Q: A leucine on one strand of SsrA-binding protein lies where two helices of a 63-residue minibinder meet the target.
The target sequence is: MLNLVKDKYMPVLADNKKAYYNYQILEEFEAGLVLSGPEVKAAKLGHINLHGSFVSISPEGAVIKNMHISPYLKAKIAQINYEPAKTRQLLLNKQEIDHLIGKNQEKGLTIVPLSVYTTRRLVKVKIALVKGKKEFDKRQTIKKRDTNREIARKLKNRF
The starting binder is: MKEILEEVLALSDEEAEKALERYIFEYGMKDDEYFNTLGLFKEALQKGEDYRHYIRQILVFYQ

Co-folded model of the target and the binder:
């Protein structure tokens, strides 16, 4: 634990620590994060929660969903009707978007944020193409079970 | 922000970079949205990324 504290002196605003335990990381990408003024202030205070967040990719661009940014206390008037987990836009280049669109169609692959940080005071997100256990393992187990039952039934009918 | 982004889309890359720098200085020192958003576009432009595509995507949300 003490070694982890020394490594935390990077400009990191939030980490998705459980992602490293729950997923196999295949590829990583850096994306710009588009935020309102109050959201930038809250994010730079570290008031970001990445739990349960994911990235949705389309030809129109990339968005991050289910990422929580707390309202900034001193900006209450500017944040009337603020939704802390609203969908937010990510900036990725076109080659990365096209690549991720192709990969995201493969079974068992998803895109999740790993961390939020700053570079030259600009807010960035490290996102990753990952292979997750929760949904993929459950779906594969169910399909294998149903297939095995069907095969066993057909063999009984032959006798 | 919409008017700024529409202006930048109409400029050459060289003129767009200068315009982004001016707007970051004029508005970004007072408003973190301008600093962060325009800064990301300027960084993308300097890296040779398709910053115009990103601007067009964001403009849909500024209707």
């Amino acid at each position: 634990m003490l070694n982890l504290v020394k490594d935390k002196y990077m400009p990191v605003l939030a980490d998705n620590k459980k992602a490293y335990y729950n997923y196999q990381i295949l590829e990583e990408f850096e994306a710009g994060l588009v935020l309102s003024g109050p959201e930038v202030k809250a994010a730079k205070l570290g008031h970001i929660n990445l739990h349960g967040s994911f990235v949705s990719i389309s030809p129109e661009g990339a968005v991050i969903k289910n990422m929580h940014i707390s309202p900034y206390l001193k900006a209450k008037i500017a944040q009337i009707n603020y939704e802390p987990a609203k969908t937010r836009q990510l900036l990725l280049n076109k080659q990365e978007i096209d690549h991720l669109i192709g990969k995201n169609q493969e079974k068992g692959l998803t895109i999740v944020p790993l961390s939020v940080y700053t570079t030259r005071r600009l807010v960035k997100v490290k996102i990753a193409l990952v292979k997750g256990k929760k949904e993929f393992d459950k779906r594969q187990t169910i399909k294998k079970r149903d297939t095995n039952r069907e095969i066993a039934r057909k063999l009984k009918n032959r006798f | 922000m919409k008017e700024i982004l529409e202006e930048v889309l109409a400029l050459s890359d060289e003129e767009a970079e200068k315009a982004l720098e001016r707007y970051i200085f004029e508005y970004g020192m007072k408003d973190d949205e301008y600093f962060n958003t325009l800064g990301l576009f300027k960084e993308a432009l300097q890296k040779g990324e398709d910053y115009r595509h990103y601007i067009r995507q964001i403009l849909v949300f500024y209707q």
What surrounds that leucine?

A: It is target L91, touched by binder L40 and F41 from helix 3 and Y54 and I58 from helix 4. Along helix 3, binder N36 hydrogen-bonds to the target backbone, while D32 and E43 pair with target K41 and K124. All structures and binding effects here are computed, not measured.

Q: Is binding to the target preserved in the I58Y mutant?

A: Preserved and improved, by prediction. Isoleucine touches target V34 and L91; tyrosine keeps only V34, which binder Y62 now also meets. The ring may help organize this end of helix 4, though the contacts do not clearly explain the gain. This mutant becomes the reference, the best design so far and the basis for the next mutation.

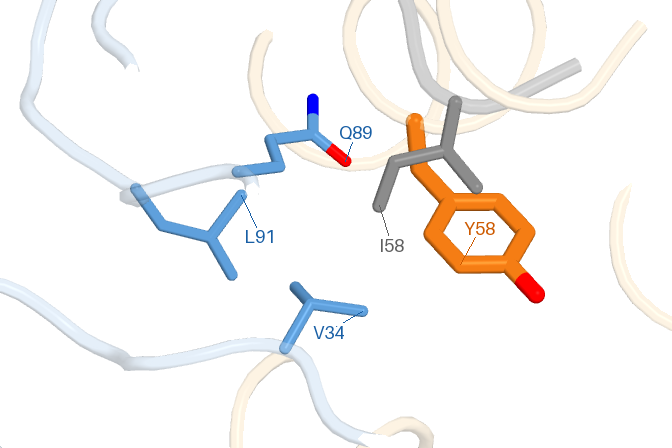
Binder I58Y, with the old side chain in gray, the new one in orange, and target V34, Q89 and L91 in blue. Here and below, any dashes link polar atoms that lie close in one sampled model; some don't hold up in repeat predictions, and the text doesn't count them.

Q: Any binding penalty from F41A?

A: Yes, a large predicted penalty. The phenylalanine on helix 3 rests against target L91, whereas alanine makes no lasting contact. Binder Q57 now touches L91, but Y54 loses its hydrogen bond to the target N93 backbone. A methyl group probably leaves too much of the hydrophobic patch uncovered.

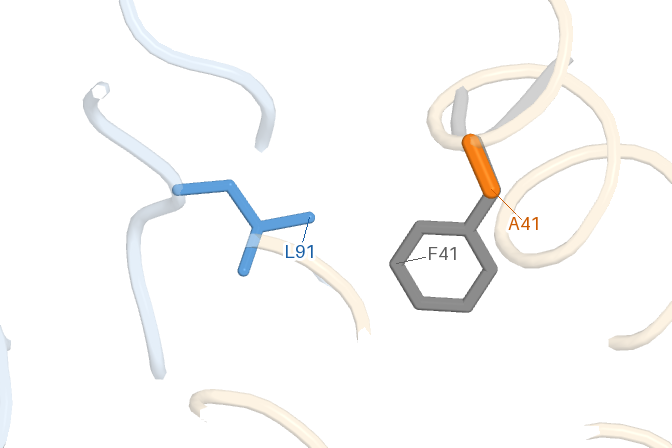
Binder F41A beside target L91.

Q: How does N36I+Q57E alter the interaction?

A: The predicted interaction is greatly diminished. Isoleucine still touches target V40 and V123, but cannot make asparagine's hydrogen bonds to the L33 and V123 backbone. On helix 4, binder E57 loses the backbone hydrogen bond to target Q89 and only grazes the surface near E60. New contacts elsewhere, including a salt bridge from binder D32 to target R121, do not compensate. Lost hydrogen bonding is a plausible cause, but the blame cannot be divided between the mutations.

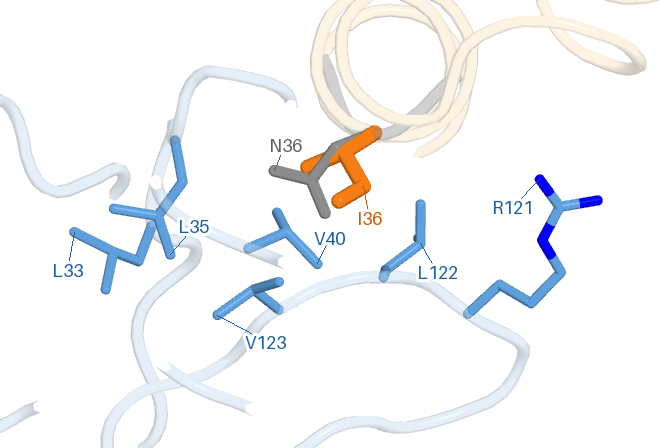
Binder N36I among target L33, V40 and V123.

Q: Is binding preserved with H53R+F61W?

A: Yes, essentially preserved in the model. On helix 4, R53 trades contact with target N93 and K94 for a hydrogen bond to the L92 backbone. Binder W61 keeps target V63 and meets T87 instead of Q89. These exchanges and others nearby seem to balance, and neither mutation is kept.

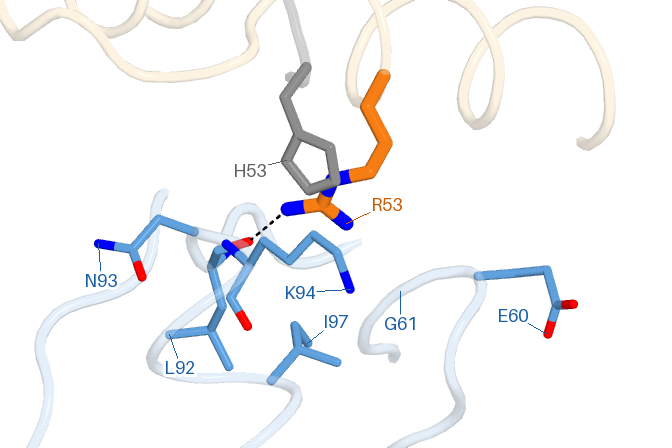
Binder H53R near target L92, N93 and K94.

Q: Any binding penalty from D32E?

A: Yes, a penalty is predicted. Glutamate keeps this helix 3 position against target V40 and K41 and even adds a salt bridge to K44, while binder H53 loses touch with target N93. The longer side chain may fit less comfortably, so an extra charge pair is no guarantee of a gain.

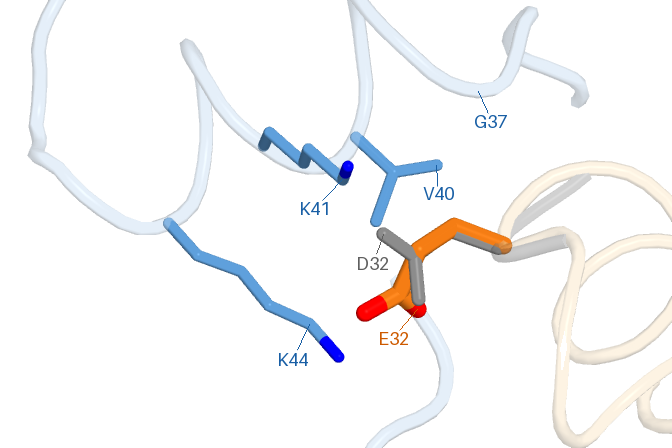
Binder D32E with target V40, K41 and K44.

Q: State how E43D alters the interaction.

A: It leaves the modelled interaction about the same. Aspartate on helix 3 retains the contact with target L122 and the salt bridge to K124, and adds a bridge to R120. Either acid appears to suit this basic patch. The reference keeps E43.

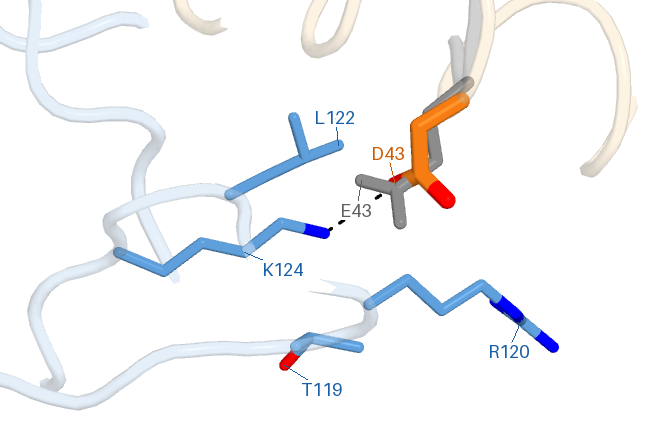
Binder E43D with target R120, L122 and K124.

Q: Is binding preserved in the Y54L mutant?

A: It is predicted to be preserved and improved. Leucine stays against target L91 and L92, giving up tyrosine's contact with N93 and the hydrogen bond to its backbone. An aliphatic chain may settle against these leucines more easily than a rigid ring. Y54L joins I58Y in the reference.

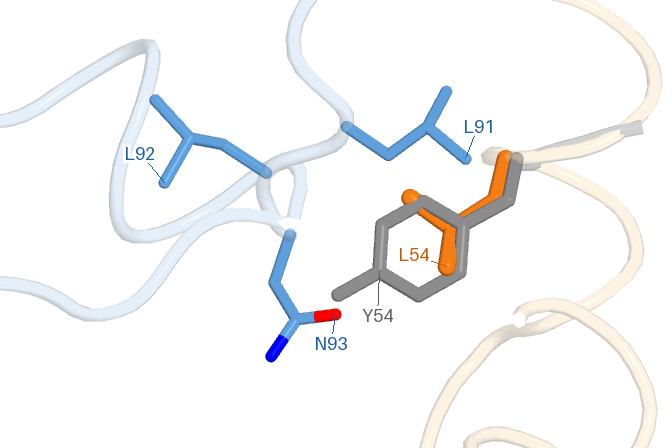
Binder Y54L beside target L91, L92 and N93.

Q: Does L54R carry a binding penalty?

A: None is predicted, and no bonus either. Arginine keeps the contacts with target L91 and L92 and hydrogen-bonds to N93. Its long hydrocarbon stem probably stands in for leucine. The reference retains L54.

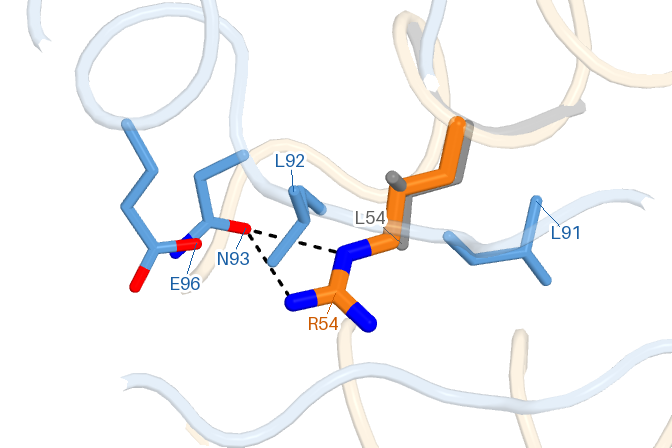
Binder L54R with target L91, L92, N93 and E96.

Q: What does Q57M do to the interaction?

A: The computed interaction is essentially unaltered. The hydrogen bond from the binder backbone to target Q89 survives, while glutamine's bond to the target L92 backbone gives way to nonpolar contact with I97. The trade looks even, and Q57 stays.

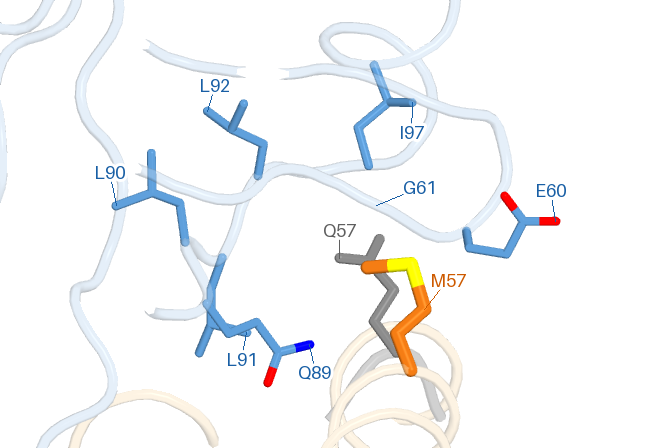
Binder Q57M near target Q89, L92 and I97.

Q: Is binding preserved with D32T?

A: No, predicted binding is reduced. In the current reference, aspartate touches target G37, V40 and K41 and forms a salt bridge with that lysine. Threonine keeps V40 and hydrogen-bonds to the G37 backbone, but loses K41. Together with D32E, this suggests that both negative charge and short reach matter here.

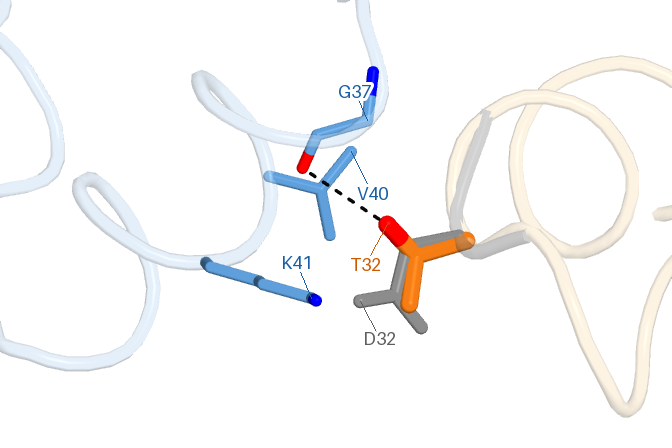
Binder D32T with target G37, V40 and K41.

Q: Any binding penalty from F41G+Q57M?

A: Yes, a large one in the predictions. Glycine loses the contact with target L91, methionine loses the hydrogen bond to target L92, and binder Y62 comes away from target V34 and Q89. Since Q57M alone changes little, F41G is the likely cause. As with F41A, the ring is gone, and glycine may also loosen helix 3.

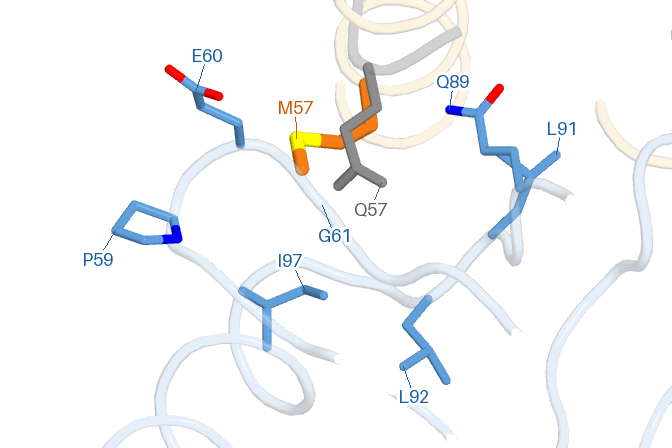
Binder Q57M with target Q89, L91 and L92.

Q: State how K47S+Y58H alters the interaction.

A: The modelled interaction is diminished. Serine on helix 3 gives up a salt bridge to target E30, though it also removes a positive charge near target K124. Histidine leaves target V34 for a hydrogen bond to Q89. Binder Y62 loses V34 too, and Q57 loses its bond to the target L92 backbone. Uncovering V34 may be the cost, but this pair alone cannot establish that.

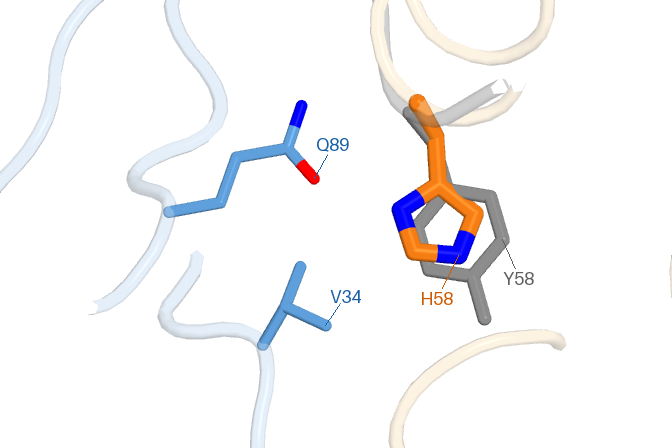
Binder Y58H with target V34 and Q89.

Q: Is binding preserved in the E49T+L54K mutant?

A: Yes, it is expected to be essentially preserved. Binder loop position 49 touches target N93 with either side chain. Lysine lies along target L91 and L92 and hydrogen-bonds to N93, much as arginine does, again suggesting that a flexible hydrocarbon stem suffices. Neither mutation is carried forward.

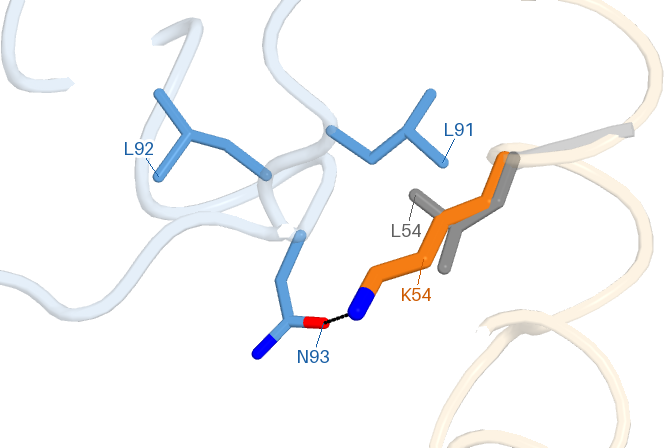
Binder L54K beside target L91, L92 and N93.

Q: Is there a binding penalty from E33D+L40F?

A: Yes, a computed penalty. Both sit on helix 3, where D33 still touches target S36. Phenylalanine keeps leucine's contacts with target G32, L91, L122 and K124 and adds L33 and V123, while binder K47 loses its salt bridge to target E30. The bulkier ring may shift the helix, although its effect is not separated from that of E33D.

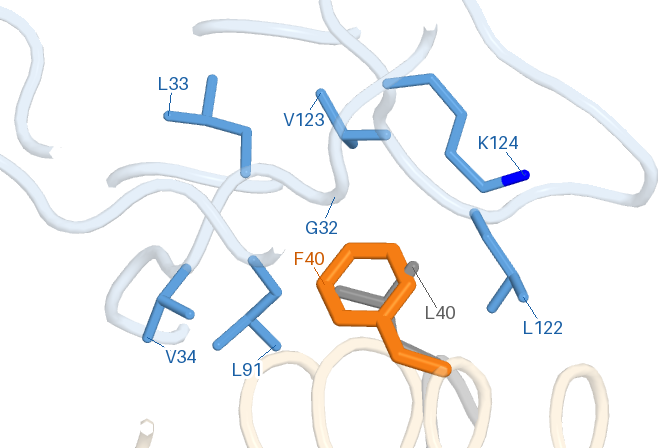
Binder L40F among target G32, L33, L91, L122, V123 and K124.

Q: How does K47N alter the interaction?

A: It leaves predicted binding about where it is. Asparagine makes no stable target contact, so the attraction to target E30 and the repulsion from K124 vanish together and may cancel. That points toward Y58H as the costlier half of K47S+Y58H, though serine and asparagine need not behave alike. K47 stays in the reference.

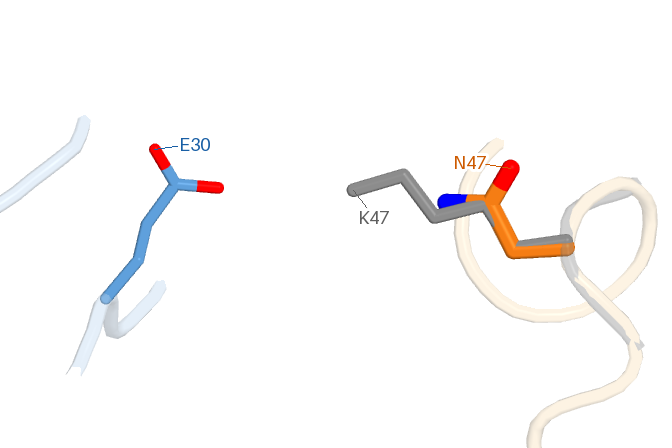
Binder K47N with target E30.

Q: Is binding preserved with N36Y?

A: No, predicted binding is greatly reduced. Tyrosine loses the hydrogen bonds to the target L33 and V123 backbone, keeping V40 and reaching K44, R121 and L122, with a hydrogen bond to K44. Binder D32 also loses its salt bridge to target K41, and binder F35 leaves L122. Together with N36I+Q57E, this suggests that the site needs a small amide able to pair with exposed backbone.

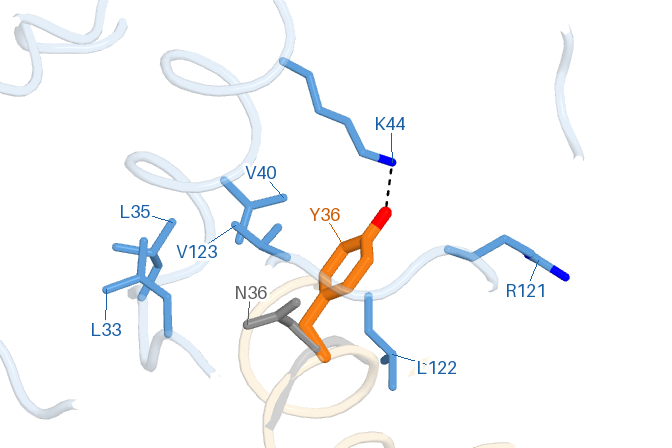
Binder N36Y among target L33, V40, K44 and V123.

Q: Any binding penalty from F61Q?

A: None, and no bonus either, by prediction. Phenylalanine's contacts with target V63 and Q89 are replaced by a hydrogen bond to Q89, and binder Y62 loses touch with target V34 and Q89. This helix 4 position apparently does not require a ring. The reference is unchanged.

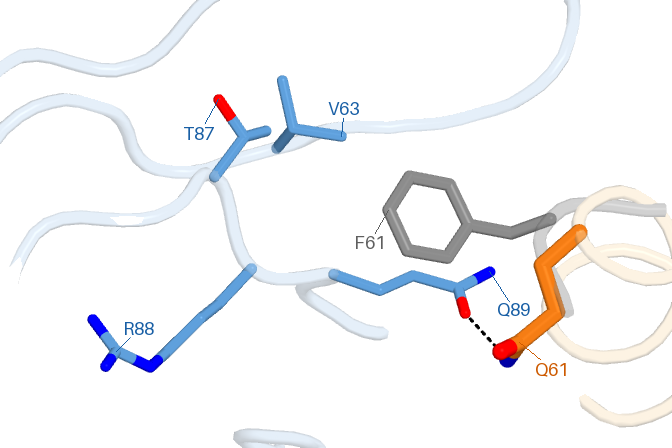
Binder F61Q near target V63, T87 and Q89.

Q: State how H53D+Y62N alters the interaction.

A: The predicted interaction is enhanced. Histidine on helix 4 rests against target K94, which aspartate only brushes. In the binder's closing loop, asparagine replaces tyrosine's contacts with target V34 and Q89 with a hydrogen bond to Q89. That bond or a negative charge near K94 could help, but neither mutation can take the credit alone. Both enter the reference.

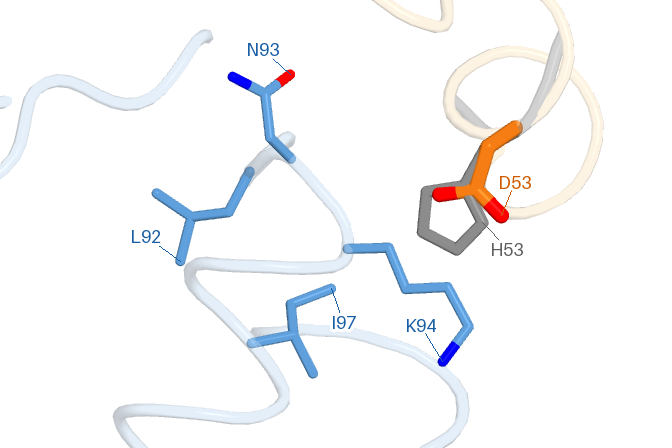
Binder H53D near target N93, K94 and I97.

Q: Is binding preserved in the E33G+Y58F mutant?

A: Yes, essentially preserved in the model. Glycine only skims the target around S36, where glutamate makes contact, and binder K47 loses its salt bridge to target E30. Phenylalanine still covers target V34, suggesting that the tyrosine hydroxyl is dispensable. Neither mutation is kept.

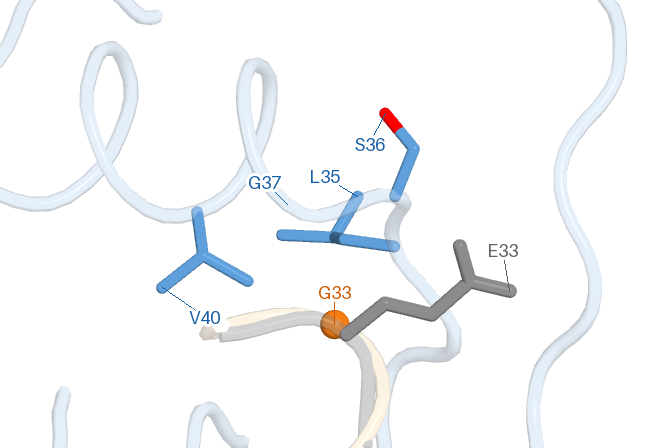
Binder E33G with target L35, S36, G37 and V40.

Q: Which design ranks highest overall?

A: The one carrying H53D+Y54L+I58Y+Y62N. Its predicted binding is far better than the starting binder's, and its interface is modelled with confidence.
Its sequence is: MKEILEEVLALSDEEAEKALERYIFEYGMKDDEYFNTLGLFKEALQKGEDYRDLIRQYLVFNQ

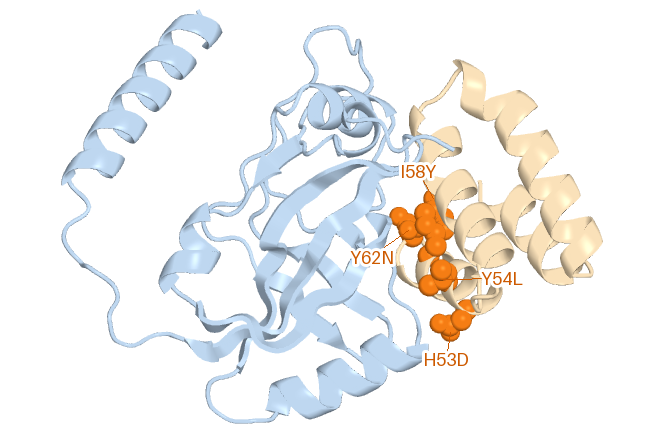
The final complex, with the target pale blue, the binder pale orange, and the side chains changed by H53D+Y54L+I58Y+Y62N as orange spheres.

Q: What does this target want from a binder?

A: On helix 3, the predictions favor a large hydrophobic side chain, F41, over target L91; a small amide, N36, bonded to the target L33 and V123 backbone; and a short acid, D32, beside target K41. Leucine is the safer choice at binder position 40, and either acid at 43 serves target K124.

On helix 4, they favor leucine, arginine or lysine over tyrosine at 54, against target L91 and L92, and tyrosine or phenylalanine at 58, against target V34. Binder D53 and N62 are favored as a pair, while positions 47, 49 and 61 tolerate change and 57 accepts methionine. The predictions argue against shrinking binder F41, replacing N36 with a hydrophobic or bulky residue, and lengthening or neutralizing D32. Less certainly, they also disfavor phenylalanine at 40 and histidine at 58.